Interviewer: The target is a PaaI family thioesterase from Sphingosinicellaceae.

Target sequence: MTLPDQLPPYAAMLGLRQQGGALVMPYDVSLIGSPGRLHGGSVAGLMEIAGNLAVRAALAGVSAQVKPINVTVDYLREGALEDTFAEAFLMRIGRRVANVRVEAWQSDRNRPIAAARMNLLIVRQTAA

Starting minibinder: MVKVYNEDGYKIVESDGLKIPLKVEKEDDDYDINLILPEGAKEVEFKIRDGYVHFRVILDDGSIKRLKVKLEDLLQ

In silico complex, binder last:
């Protein structure tokens, strides 16, 4: 699955690219939050976009907008100055709402640095 | 081998003794898929990609089971 043609501007600012089912935020000095550590907001942005893309992929071929209702982020470990990966999974996808879980990791997929749970609104355009 | 069948109002996806119950509803061109936590598991989740539903199940002992089925097979 490739990324949608129209990404939000901050996805481009984070340099996001898709790699093997995960979304990758390559390290860049602009992502430093405190000395030696990534900005938590960048990790949260990565995860939010990963969740949005997972729902959009499930809706491939359907004209719809996908908007966040809420996002809960757990910062589990401090992010090192490295590439960060995120993978999103659905717990439910329905007509109007999707429930999504996201994990973010760096060197060890089994030891995420952050996790998120998201509810996303699906606004469908029906044929007239 | 992965099996898909209906049982007691649930769609069941089964592989190697693991049964994943789903509530699946289809109305016109829309569908609703809601996972039910299988017995012996602490998490169940999925992705939909390229016409397939990919399940990831974390069992109570921490092991991970993965399986996939065609989306069309769940919606029938």
């Amino acid at each position: 699955m490739t990324l949608p043609d129209q990404l939000p501007p901050y996805a481009a600012m984070l340099g996001l690219r898709q790699q093997g089912g995960a979304l990758v935020m390559p390290y860049d000095v602009s992502l430093i939050g405190s000395p030696g550590r990534l900005h938590g907001g960048s990790v949260a942005g990565l995860m939010e976009i990963a969740g949005n893309l997972a729902v959009r992929a499930a809706l491939a071929g359907v004209s719809a907008q996908v908007k966040p209702i809420n996002v809960t982020v757990d910062y589990l470990r401090e992010g090192a100055l490295e590439d960060t990966f995120a993978e999103a999974f659905l717990m439910r996808i329905g007509r109007r709402v999707a429930n999504v879980r996201v994990e973010a990791w760096q060197s060890d997929r089994n030891r995420p640095i952050a996790a998120a749970r998201m509810n996303l609104l699906i606004v469908r355009q029906t044929a007239a | 081998m992965v099996k898909v069948y209906n049982e007691d109002g649930y769609k069941i996806v089964e592989s190697d003794g693991l049964k994943i119950p789903l509530k699946v509803e289809k109305e016109d061109d829309d569908y609703d898929i809601n996972l039910i936590l299988p017995e012996g598991a602490k998490e169940v989740e999925f992705k939909i990609r390229d016409g397939y539903v990919h399940f990831r199940v974390i069992l109570d002992d921490g092991s991970i089971k993965r399986l996939k089925v065609k989306l069309e097979d769940l919606l029938q």

Designer: All structures and binding changes here are computed predictions, not measurements.

Interviewer: What do L35P and K47Q together do to binding?

Designer: They strengthen predicted binding, so both are kept. Binder Lys47 forms a salt bridge with target Glu87 and a hydrogen bond to the Gly21 backbone. Gln47 instead hydrogen-bonds to Glu87 and the target's Ala88 backbone, still resting against Phe89. Binder position 35 only grazes the target either way. Neither substitution can take sole credit.

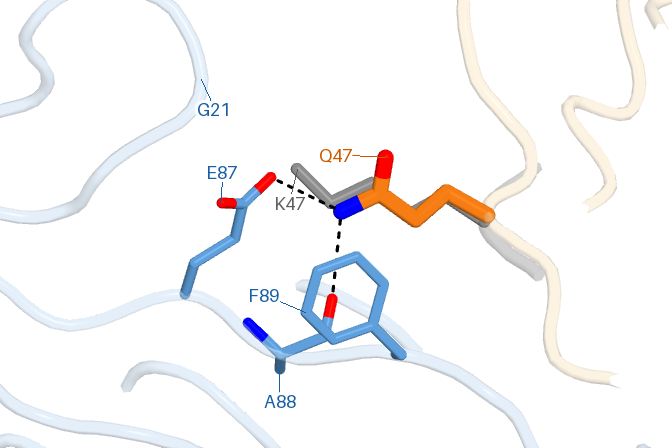
K47Q beside target Gly21, Glu87, Ala88 and Phe89, with the old side chain gray, the new one orange and target residues blue. Each close-up shows one of several predicted models, with close polar atoms joined by dashes; the text counts only contacts that most of the models share.

Interviewer: Do E27D and F46Y reduce binding?

Designer: Yes, predicted binding drops sharply. Binder Phe46 lies against target Leu90 through Ile93, while binder Glu27 only brushes target Arg95. The variant has no reliable placement, so its new contacts are unknown.

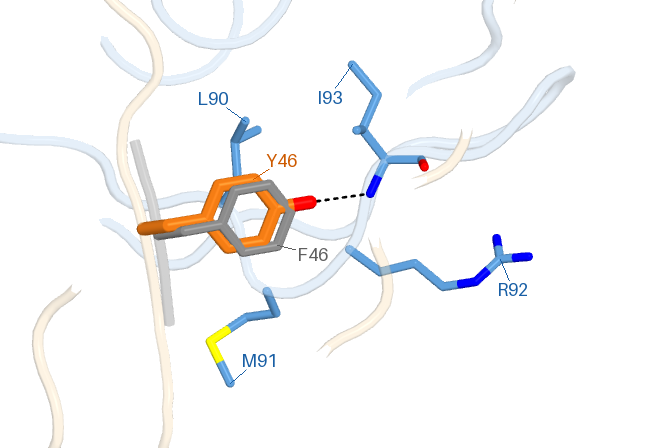
F46Y with target Leu90, Met91, Arg92 and Ile93.

Interviewer: How does F46Y alone fare against the best design so far?

Designer: Far worse in the prediction, again without a trustworthy bound structure. Tyrosine adds just a hydroxyl, which suggests that the greasy patch around target Leu90 and Ile93 lacks room or a polar partner for it.

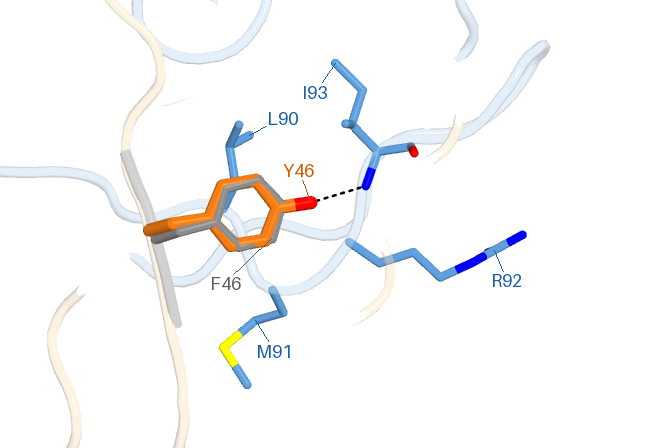
F46Y beside the target stretch from Leu90 to Ile93.

Interviewer: I'm worried E43S with I48P might wreck binding. Should I be?

Designer: Yes, binding is predicted to worsen greatly, with no dependable complex. Beforehand, binder Glu43 pairs with target Arg101, and binder Ile48 nestles against target Ala58 and Leu90. Proline lacks a backbone NH and may distort this binder strand, though the two effects aren't separated here.

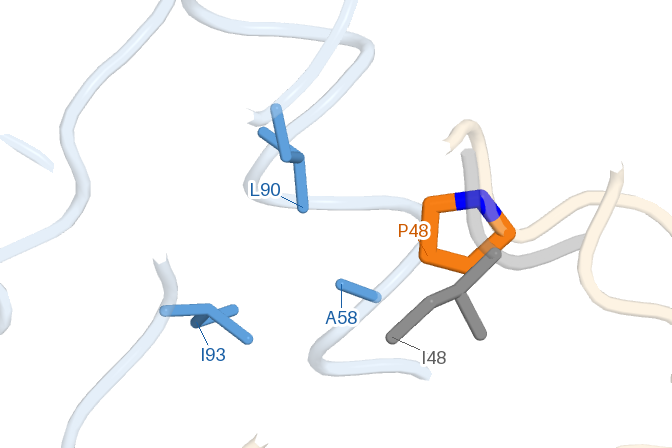
I48P near target Ala58, Leu90 and Ile93.

Interviewer: What do Q47G and R56V do to binding?

Designer: They weaken it severely in the model, leaving the binder's placement uncertain. Both original side chains lean on target Phe89, and glycine cannot reproduce glutamine's side-chain hydrogen bonds. Stripping that patch is a plausible cause, as is glycine loosening the strand.

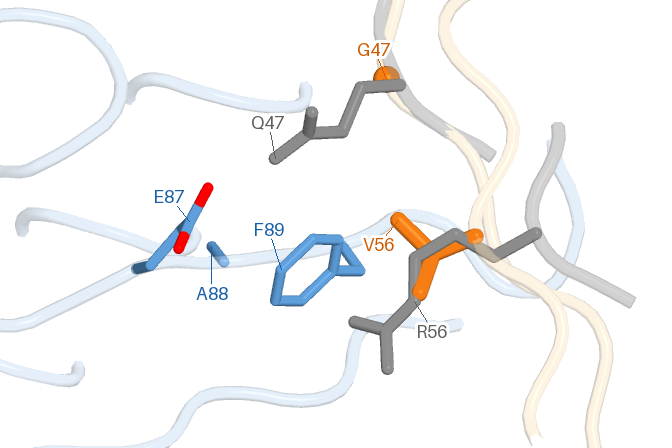
Q47G and R56V with target Glu87, Ala88 and Phe89.

Interviewer: Do D32I and Q47K reduce binding?

Designer: Yes, they reduce predicted binding. Binder Ile32 replaces aspartate's hydrogen bond to the target's Arg95 backbone with packing. Binder Lys47 regains its salt bridge to target Glu87 but gives up the bond to Ala88. Restoring a charge pair evidently doesn't guarantee a gain, and the best design so far still carries only L35P and K47Q.

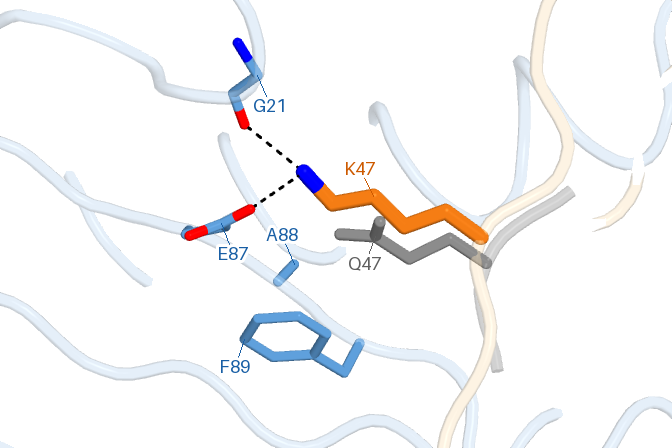
Q47K among target Gly21, Glu87, Ala88 and Phe89.

Interviewer: How does the variant with Y31L and D32M compare?

Designer: It is predicted to fare about equally, and isn't kept. Binder Tyr31 hydrogen-bonds to the target's Ala58 backbone, whereas Leu31 bonds through its own backbone to target Arg124. Binder Met32 trades a hydrogen bond for packing against target Arg95. Gains and losses may cancel.

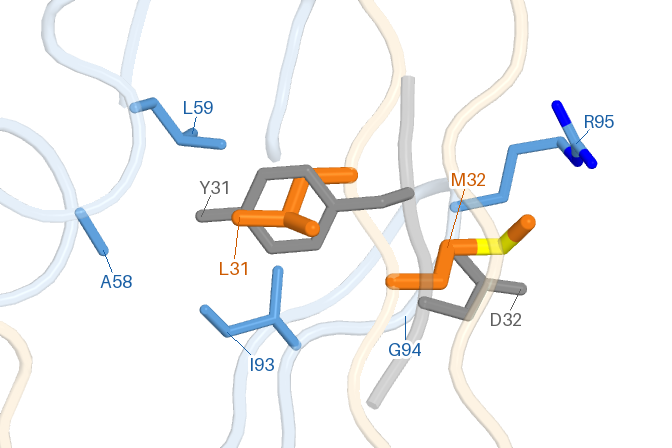
Y31L and D32M near target Ala58, Leu59, Gly94 and Arg95.

Interviewer: Should I worry that D32V might wreck binding?

Designer: No, it is expected to enhance it, and it carries forward. Binder Val32 sits against target Gly94 and Arg95, giving up aspartate's hydrogen bond. Valine favors strands and is easier to bury than a charge, which may explain the gain. Isoleucine and methionine make similar contacts, but their companion substitutions could mask any benefit.

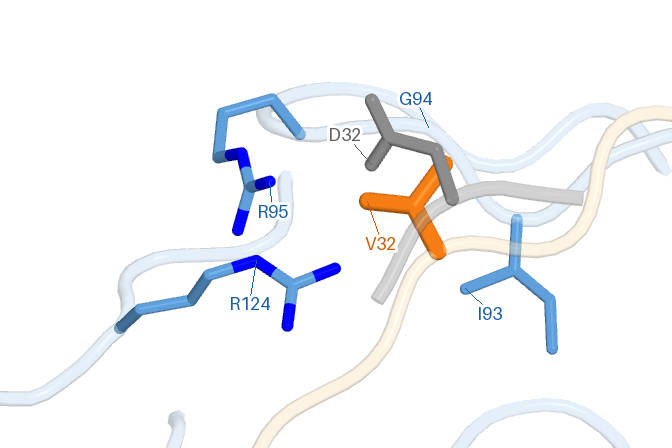
D32V with target Ile93, Gly94, Arg95 and Arg124.

Interviewer: What does P38S do to binding?

Designer: Nothing notable; predicted binding holds steady, and proline stays. Neither residue makes lasting contact with the target from this binder loop.

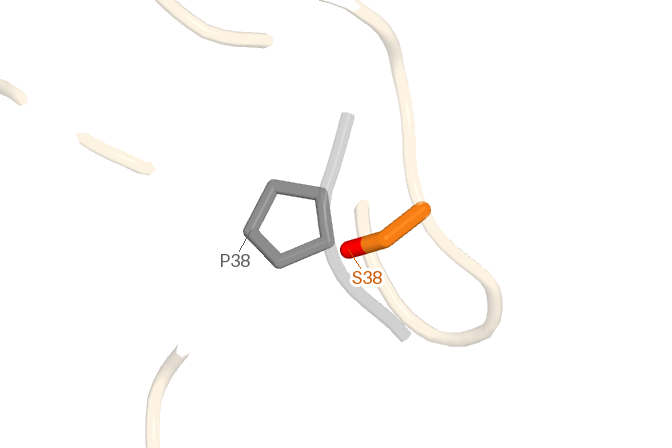
P38S, with no target residue close enough to draw.

Interviewer: Do N34Q and V44Y reduce binding?

Designer: Yes, computed binding falls steeply, even though binder Gln34 adds a hydrogen bond to target Arg92 while preserving asparagine's packing. Binder position 44 only skims the target before and after. The contacts don't explain the loss.

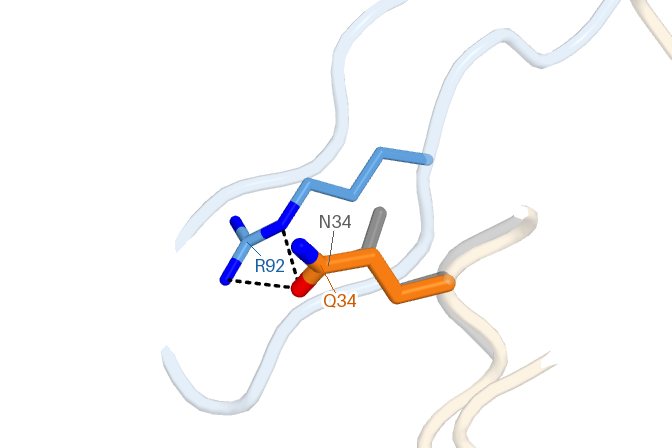
N34Q beside target Arg92.

Interviewer: How does E45M with R66E fare against the best design so far?

Designer: It fares better in the prediction, and both are adopted. Binder Met45 stays against target Phe89 but loses glutamate's salt bridge to Arg101. Meanwhile, binder Arg56 is no longer close to that target arginine, possibly easing repulsion. Binder position 66 has no stable target contact, yet its charge reversal could contribute.

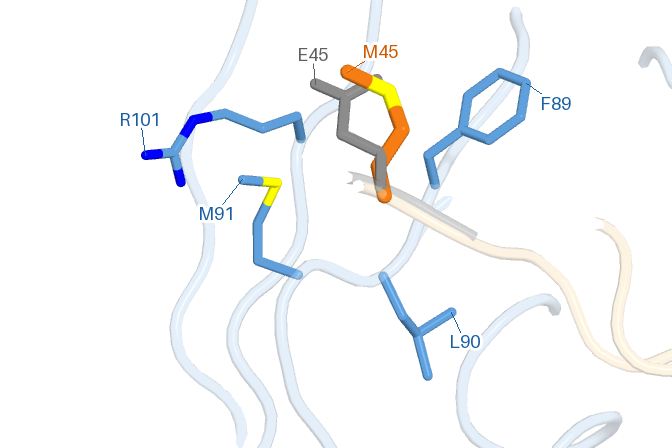
E45M near target Phe89, Leu90, Met91 and Arg101.

Interviewer: I'm worried Y31F and L67F might spoil binding. Should I be?

Designer: No, modelled binding improves, and both are kept. Binder Phe31 loses tyrosine's hydrogen bond to target Ala58 but adds Leu59 to its existing contacts with Val62 and Arg124. A plain ring probably suits the nonpolar leucine and valine. Binder Met45 also gains contact with target Met91. Binder Phe67 stays off the interface, though it may help indirectly.

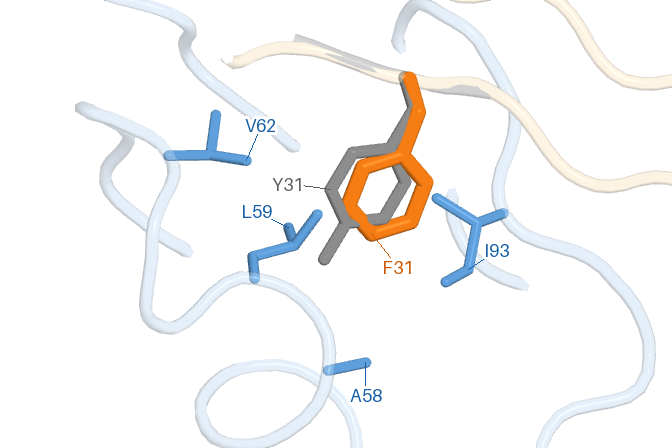
Y31F among target Ala58, Leu59, Val62 and Ile93.

Interviewer: What do D29W and M45V do to binding?

Designer: They weaken predicted binding greatly. Binder Trp29, like the aspartate, hardly reaches target Gly61 and Val62. Binder Val45 keeps methionine's contacts with target Phe89 and Met91 and adds Leu90, while binder Glu43 slips off Met91. These small shifts don't account for so large a drop.

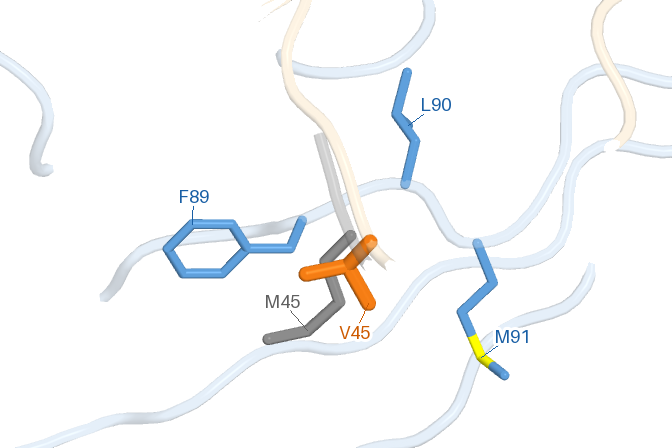
M45V with target Phe89, Leu90 and Met91.

Interviewer: Do D29E and E43S reduce binding?

Designer: No, predicted binding holds, though neither is adopted. Binder position 29 remains peripheral, and Ser43 loses glutamate's contact with target Met91. That tolerance points toward proline as the problem in the earlier E43S and I48P pair, although the surrounding design now differs.

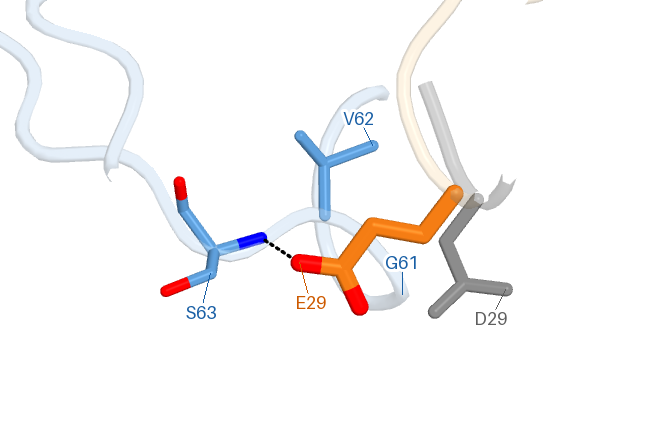
D29E near target Gly61, Val62 and Ser63.

Interviewer: How does the variant with P35M and F46W fare?

Designer: Far worse than the best design so far, by prediction. Binder Trp46 retains the backbone pairing with target Leu90 and adds a hydrogen bond there, while its packing shifts from Arg92 to Met91. Binder Gln47 loses its bond to target Glu87, and binder position 35 stays marginal.

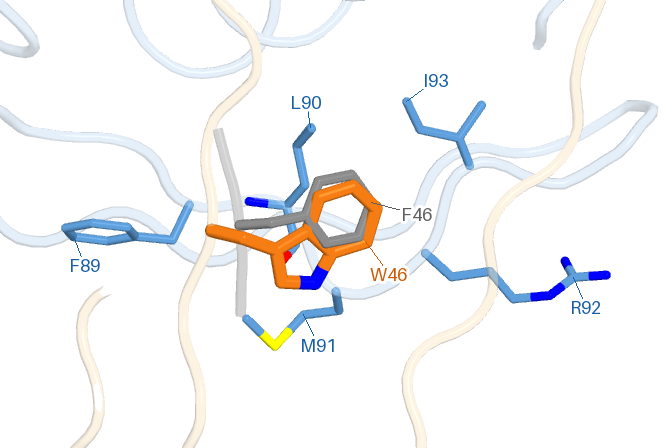
F46W beside target Phe89 through Ile93.

Interviewer: Should I worry about F46W on its own?

Designer: Yes, binding is predicted to worsen greatly. The backbone bond to target Leu90 survives, but the ring leaves Ile93. Binder Glu25, Asp30 and Phe31 also lose interactions with target Arg95, Arg124 and Val62, respectively. Together with the tyrosine result, this suggests a site sized for phenylalanine.

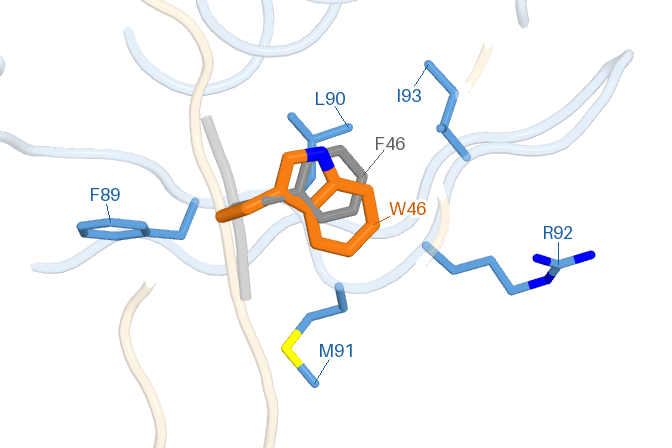
F46W with target Phe89, Leu90, Met91, Arg92 and Ile93.

Interviewer: Which design is best overall?

Designer: The one carrying Y31F, D32V, L35P, E45M, K47Q, R66E and L67F. It is predicted to bind far better than the start, with a confidently modelled interface.

Final sequence: MVKVYNEDGYKIVESDGLKIPLKVEKEDDDFVINPILPEGAKEVMFQIRDGYVHFRVILDDGSIKEFKVKLEDLLQ

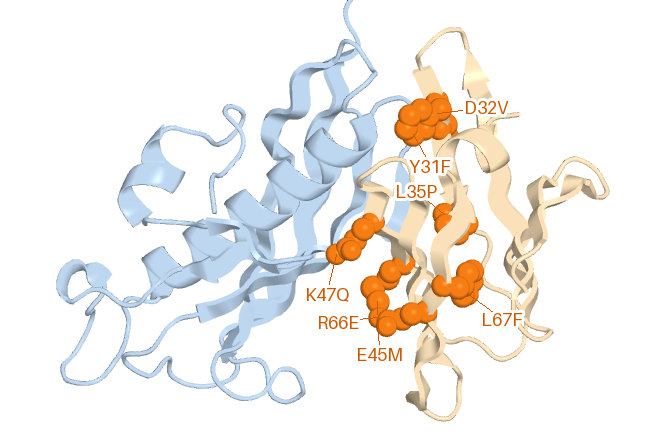
The final complex, with the target pale blue, the binder pale orange and side chains that differ from the start as orange spheres.

Interviewer: What does this target want from a binder?

Designer: The predictions favor strands that hydrogen-bond to its backbone, with binder Ile33 meeting target Ile93 and binder Phe46 meeting target Leu90. The clearest side-chain preferences are phenylalanine at binder position 46 and valine over aspartate at 32.

Paired substitutions more tentatively support a nonpolar ring at 31 against target Leu59 and Val62, methionine at 45 across target Phe89 and Met91, and a neutral amide at 47 bonding to target Glu87 and Ala88. The favored design also retains acidic Glu25 and Asp30 opposite target Arg95 and Arg124, and hydrophobic Ile48 against target Ala58.

The predictions argue against larger rings at 46 and, less certainly, against glycine at 47 or proline at 48. They also caution against choosing a substitution just for an extra hydrogen bond or salt bridge, since variants that gain one can still fare worse.